Student: What is the target, and where does the binder sit?

Tutor: It is a bacterial glycine cleavage system H protein. The site combines helix, strand and loop residues from near both ends of its chain. Every structure and outcome here is computed, not measured.

Student: The target sequence is: MSENQYYYTTSHECFSLEGQTATVSITEYAVDQLGEITFVQLPEVGRELSKGESFGEIESVKTVSELYAPVSGKVVAINSELDAQPELVNDDSLKLGWMLKIELSQPDEVSQCMDQAAYQEYLDGLS

The starting binder, a nanobody numbered sequentially along its chain, is: EVQLVESGGGLVQAGGSLRLSCAASGSTFSRAVVGWYRQAPGKQRVVVASILPNGATFYSNSVKGRFTISRDNAKNTVYLQMNSLKPEDTAVYYCWLGLNYGREYWGQGTQVTVSS

Predicted starting complex, target first:
């Protein structure tokens, strides 16, 4: 019914929470900066990640960027559709273009992330 | 600015129970991660339990099954129900509240002493 609260990082990853699990995407701002997405490299299910650790790469027609874990935990799912259809990230970065799900190991890290208002302020300072 | 005021600590015999409360000031409580840390004499402050804005709870292994964290957003209060207390649970318990950008607030601490 209600929309999930989203949390954001300065490297433009974001996530929503369901129980103890975070579903990770990149922000619409990141998609706008990257342009047409051509490739997404995701980790294997079962990998343990630390907050700030690179979990993969995203390639566009303009550039290649690393993807960073917004929170610590174990990868419990990946969006395997992105192998054949990386443009799903362009179409709907938060829903169709979701990347991985992390089972949180350090829940207090959520407080180190931004909410939407704080992220918007961060974006305003980049111009 | 958030101020945190703990209550409910005290002396209790092993096997007993205590309920800690922490009242937070301000309107940001419902968006915060809140929880409890403890520090035993000569040891580092460690997490005991946390509760996320969505209500998900986390417990250290040493307290699972004995402690229950809960929150009441209408009262801006987080609780720690501590059952089956052991002498090892003796510590100063700190209320903690985490907000965006890594801002964190700590209460003054409340002493819990569990005698055998």

Would V33I with G102A hurt binding?

Tutor: Yes, it's predicted to hurt badly. The binder's Val33 rests against target Val110, and its Gly102 makes a backbone hydrogen bond with target Ser111. The variant has no reliable placement, and neither swap can be singled out.

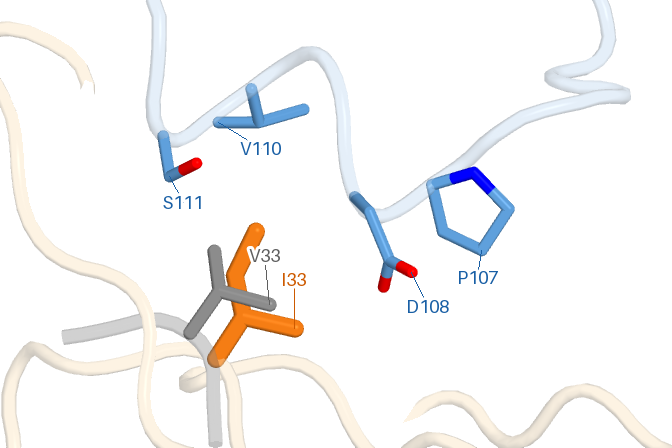
V33I beside target Val110 and Ser111, with the old side chain gray, the new one orange and target residues blue. In every panel, a dashed line is a polar contact in that particular model; the text goes by what most predictions agree on, which may be fewer bonds.

Student: Does F58L bring stronger binding than the start?

Tutor: No, predicted binding weakens greatly. Phe58, in CDR2, lies against target Gln20, Leu104 and Pro107. With leucine, no dependable pose emerges, suggesting that this patch needs the broad, flat ring.

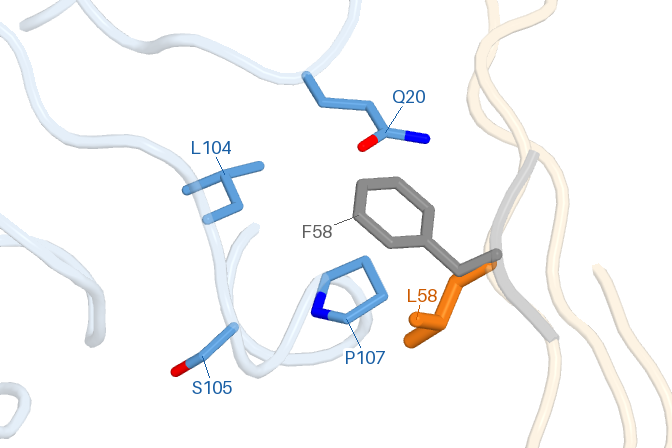
F58L overlaid on the earlier pose, near target Gln20, Leu104 and Pro107.

Student: Does L99G weaken the interaction?

Tutor: No, it's computed to be essentially unaffected. Leucine and glycine at this CDR3 position both only graze target Ser111. The starting design stays.

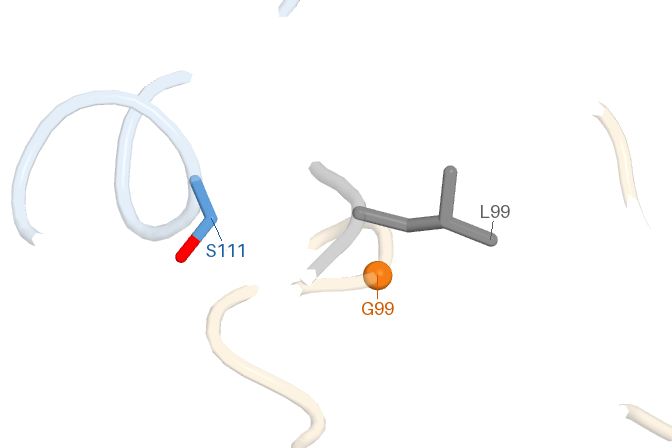
L99G beside target Ser111.

Student: Is S50T enhancing, neutral or detrimental?

Tutor: Strongly enhancing, by prediction. Ser50 in CDR2 hydrogen-bonds to target Asp108, whereas threonine nestles against target Pro107. Framework Tyr37 also loses its bond to Asp108. Threonine's extra methyl plausibly suits the nonpolar proline ring enough to outweigh both losses. This becomes the best design so far.

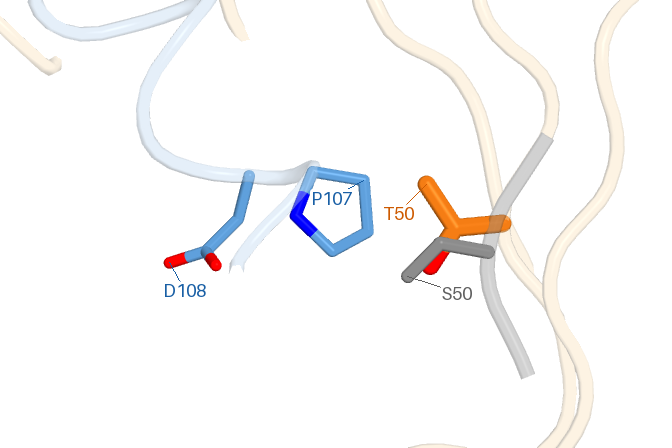
S50T beside target Pro107 and Asp108.

Student: Would A32S with Y101N hurt?

Tutor: No, it should help, and both swaps carry forward. Position 32 in CDR1 has no lasting target contact either way. In CDR3, Tyr101 leans on target Met114, while Asn101 makes backbone hydrogen bonds with target Ser111 and Cys113. Closer backbone pairing may explain the gain, though neither swap is isolated.

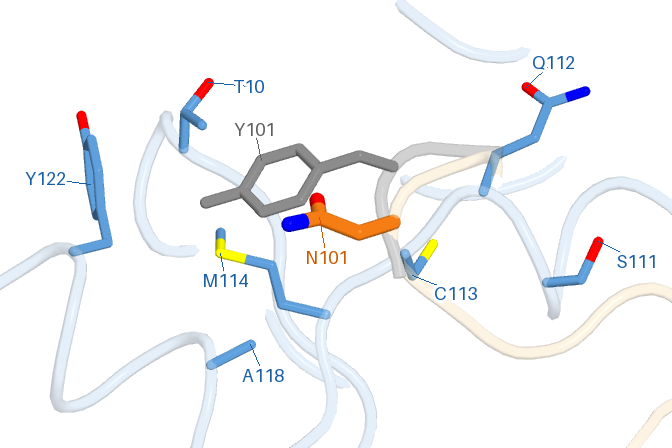
Y101N near target Ser111, Cys113 and Met114.

Student: Does T57W with F58K strengthen binding?

Tutor: No, modelled binding is far weaker. Binder Thr57 has a backbone hydrogen bond to target Gln20, next to the Phe58 patch, and the variant finds no convincing pose. Replacing a ring with a charged chain is a likely cause, but tryptophan's bulk could contribute.

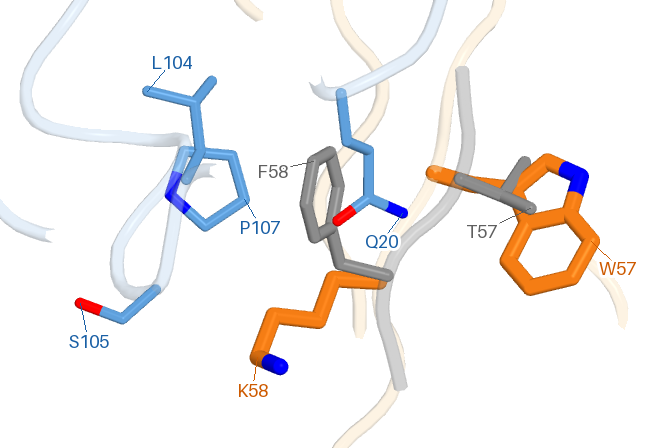
T57W and F58K near target Gln20, Leu104 and Pro107.

Student: Does V33I with G102R weaken the interaction?

Tutor: Yes, it's predicted to. Ile33 keeps valine's contacts with target Val110 and Ser111. Arg102 keeps the backbone bond to Ser111 and also reaches target Gln112. However, binder Leu52 loses target Pro107 and Val110. The larger isoleucine may nudge it away, although arginine could also be responsible.

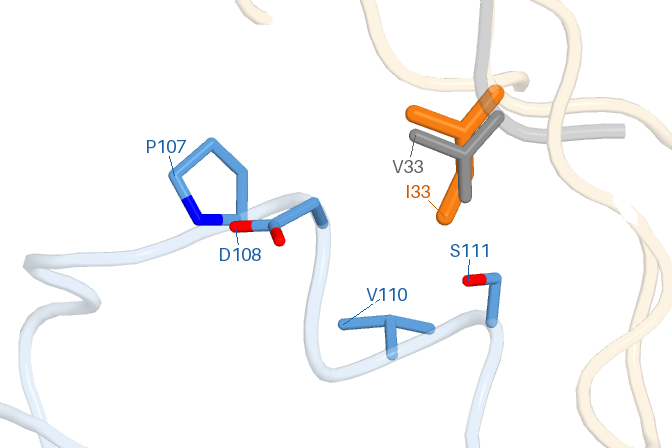
V33I near target Pro107, Val110 and Ser111.

Student: How would you classify G98T?

Tutor: As severely detrimental in the predictions. Gly98 in CDR3 only brushes target Ser111, yet threonine leaves the binder without a trustworthy pose. The loop may need glycine's flexibility, or lack room for a side chain.

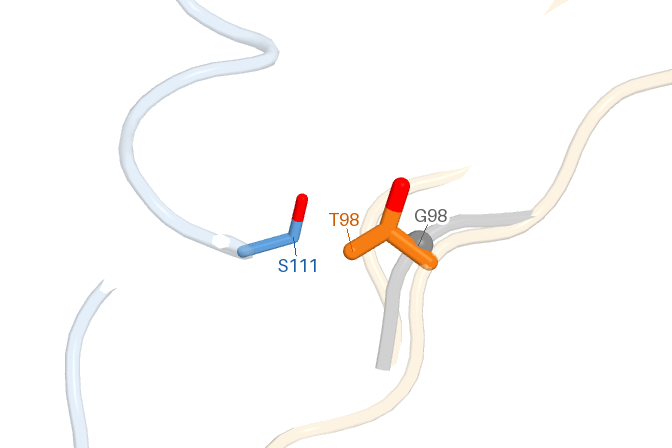
G98T overlaid on the earlier pose, beside target Ser111.

Student: Would N100G with N101Y hurt?

Tutor: Yes, it's expected to. The binder gives up Asn100's hydrogen bond to target Asp115 and Asn101's backbone bond to target Cys113. Both new residues bond to the backbone of target Ser111, and tyrosine touches target Met114 and Ala118. Those contacts apparently don't repay the lost polar ones.

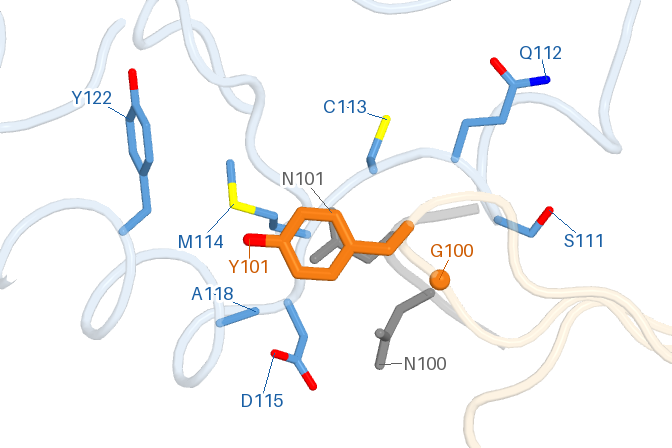
N100G and N101Y near target Ser111, Cys113, Met114 and Asp115.

Student: Does E104T bind more strongly than the best design so far?

Tutor: No, predicted binding is about equal, so it isn't kept. The binder's position 104 has no persistent target contact with either residue. Elsewhere, binder Tyr37 and Thr50 gain hydrogen bonds to target Asp108, while bonds to target Asp115 and Ser111 and a contact with Gln20 disappear. These shifts may cancel.

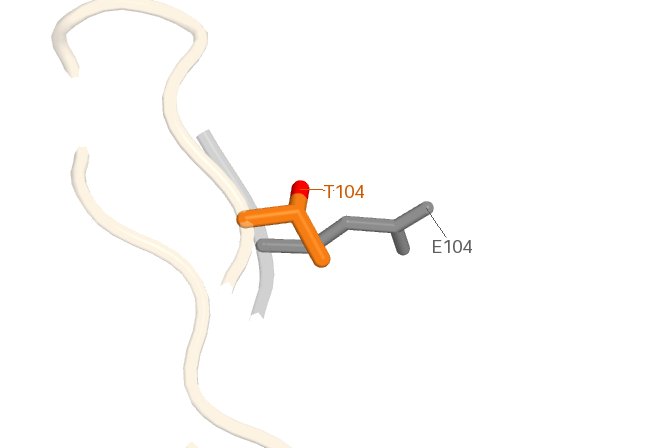
E104T, with no target residue close enough to draw.

Student: Does L52M with F58Y weaken the interaction?

Tutor: Yes, greatly, as modelled. Binder Leu52 touches target Pro107 and Val110, and Phe58 shares that proline. The variant cannot be placed reliably. Tyrosine keeps the ring but adds a hydroxyl, and methionine is more flexible than leucine; either might disturb the fit.

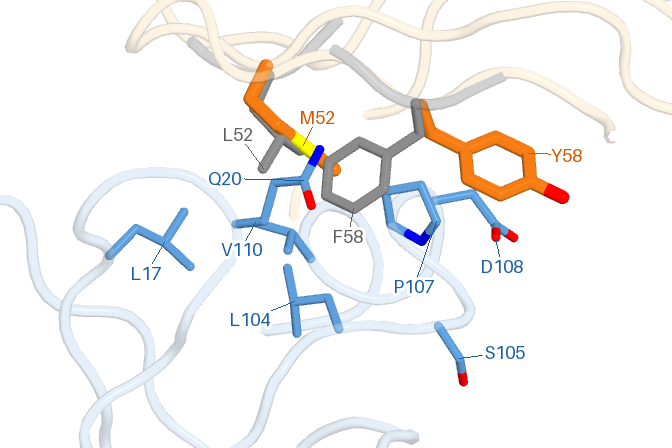
L52M and F58Y overlaid on the earlier pose, near target Leu104, Pro107 and Val110.

Student: Where does R31Y with F58N fall?

Tutor: It's computed to be highly detrimental, with no credible pose. Tyrosine cannot make the salt bridge from Arg31 in CDR1 to target Asp115, and small, polar asparagine is a poor match for target Leu104 and Pro107. Either loss could matter.

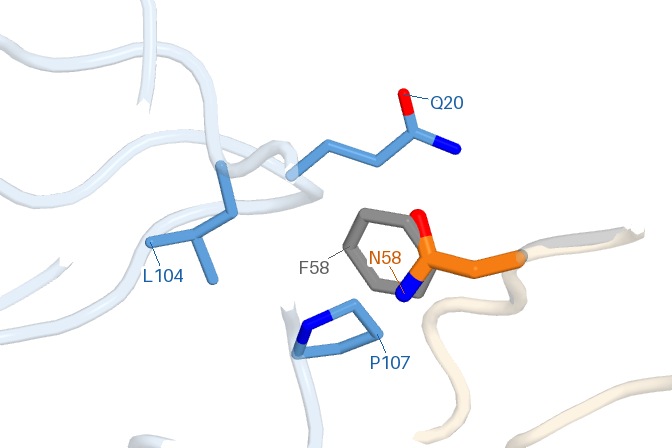
F58N overlaid on the earlier pose, near target Gln20, Leu104 and Pro107.

Student: Would T57Y with G98Y hurt?

Tutor: Yes, it's predicted to hurt a lot. Binder Thr57 bonds through its backbone to target Gln20 and Gly98 skims target Ser111, but the variant's placement is uncertain. Given the G98T result, losing glycine may be enough to explain it.

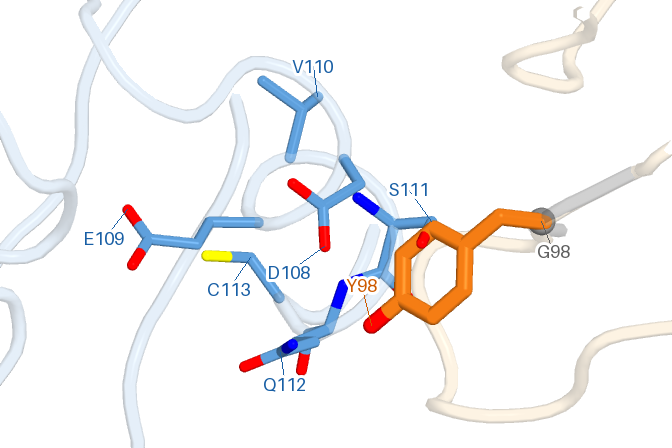
G98Y overlaid on the earlier pose, near target Asp108, Val110 and Ser111.

Student: Does F58R give stronger binding?

Tutor: No, expected binding drops sharply, and no reliable pose replaces the ring's contacts with target Gln20, Leu104 and Pro107. Arginine is large and has a flat tip, but its charge probably suits this largely nonpolar patch poorly.

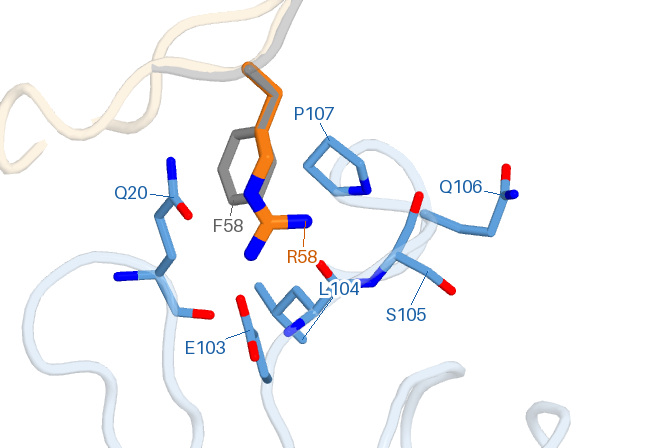
F58R overlaid on the earlier pose, near target Gln20, Leu104 and Pro107.

Student: Does N100Q with G102K weaken the interaction?

Tutor: No, the predicted interaction tightens, and both swaps are kept. Asn100 bonds to target Asp115. The longer Gln100 hydrogen-bonds to target Gln5 and the backbones of Tyr6 and Met114, while touching Tyr7 and Asp115. Lys102 keeps the backbone bond to target Ser111 and adds contact with Gln112.

Binder Arg31 and Asn101 gain hydrogen bonds to target Gln5 and Asp115, respectively. Binder Leu52 moves from target Pro107 and Val110 to Leu17, and binder Val33 loses Ser111. Glutamine's reach is a plausible explanation, but the credit belongs to the pair.

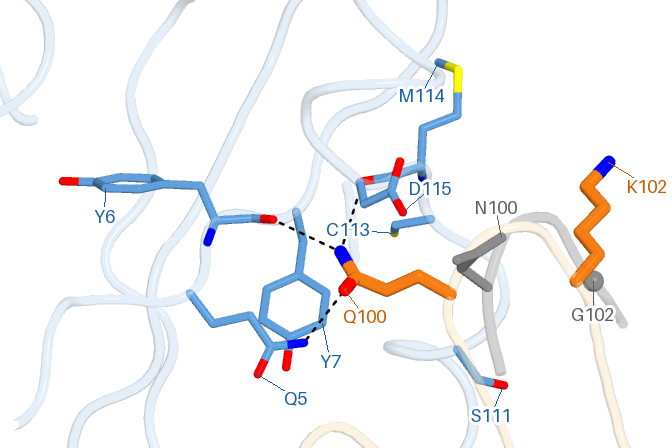
N100Q and G102K near target Gln5, Tyr6, Tyr7, Ser111, Met114 and Asp115.

Student: Is L99A enhancing, neutral or detrimental?

Tutor: Detrimental, by prediction. Both residues only skim target Ser111. Elsewhere, binder Arg31 and Gln100 lose their bonds to target Gln5 and Tyr6, and binder Leu52 trades target Leu17 for Pro107. Since glycine was neutral here earlier, leucine may matter only in supporting this newer arrangement.

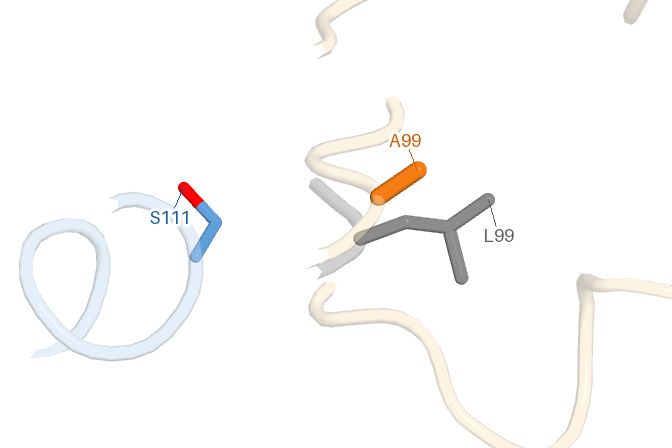
L99A beside target Ser111.

Student: Would N54M hurt?

Tutor: Yes, it's predicted to. Asn54 in CDR2 hydrogen-bonds to the backbone of target Gly19. Methionine lacks that amide and makes no stable contact, and binder Leu52 loses target Leu17. The bond probably steadies this edge of the interface.

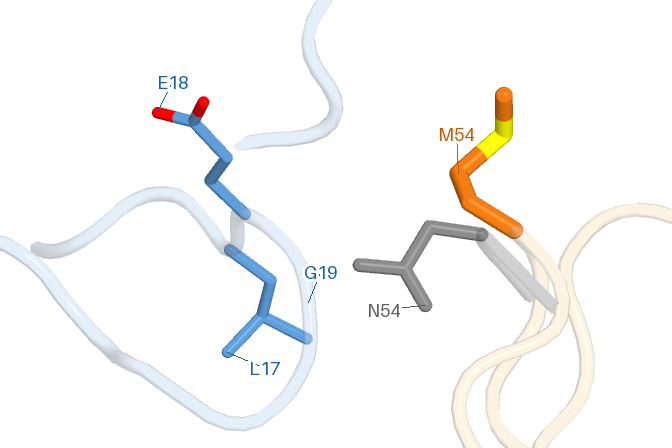
N54M near target Leu17, Glu18 and Gly19.

Student: Does L52Q with A56G strengthen binding?

Tutor: No, computed binding is far weaker, with no dependable pose. Binder Leu52 meets target Leu17, and Ala56 sits against target Gly19 and Gln20. Both swaps remove nonpolar surface, and glycine may loosen CDR2, but their effects can't be separated.

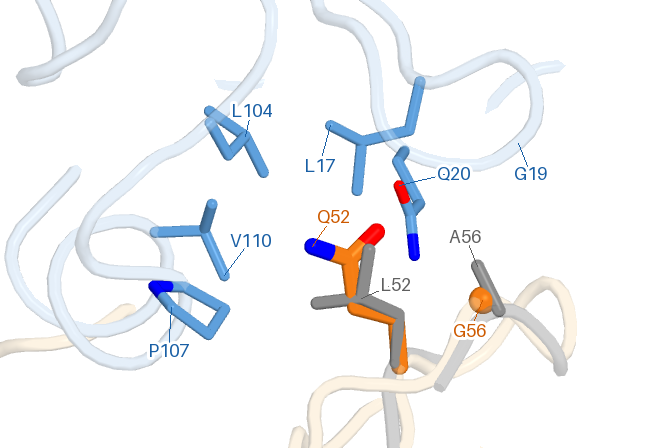
L52Q and A56G overlaid on the earlier pose, near target Leu17, Gly19 and Gln20.

Student: Which design is best overall?

Tutor: The one carrying A32S, S50T, N100Q, Y101N and G102K. It has a confidently modelled interface and is predicted to bind far better than the start.

Its sequence is: EVQLVESGGGLVQAGGSLRLSCAASGSTFSRSVVGWYRQAPGKQRVVVATILPNGATFYSNSVKGRFTISRDNAKNTVYLQMNSLKPEDTAVYYCWLGLQNKREYWGQGTQVTVSS

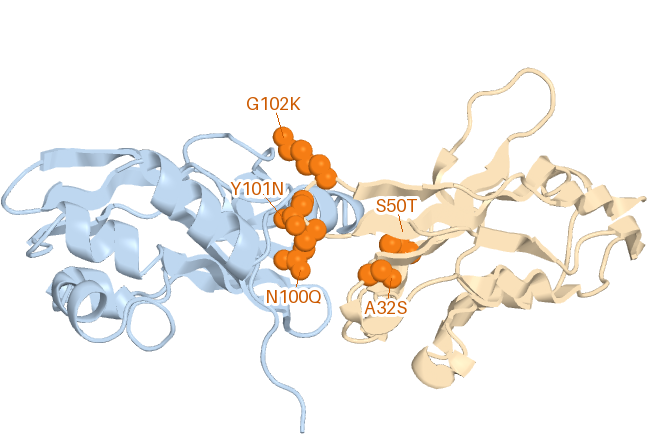
The final complex, with the target pale blue, the binder pale orange and side chains that differ from the start as orange spheres.

Student: So what does this target want from a binder?

Tutor: In CDR2, the predictions favor Phe58 against target Gln20, Leu104 and Pro107, Thr50 against Pro107, and Asn54's amide at the Gly19 backbone. Nonpolar Leu52 and Ala56 and the backbone of Thr57 complete that face, with binder Val33 and Trp96 meeting target Val110 and Asp108.

In CDR3, they favor a long polar Gln100 reaching target Gln5 and Tyr6, together with Asn101 and Lys102 pairing with the target backbone at Ser111 and Cys113. Gly98 and, in this arrangement, Leu99 are worth keeping despite their slight contact.

They argue against replacing Phe58, adding a side chain at 98 or removing the amide at 54. Bulkier residues at 33 and 57 and replacements for Leu52 are also suspect, though those appear only in paired swaps.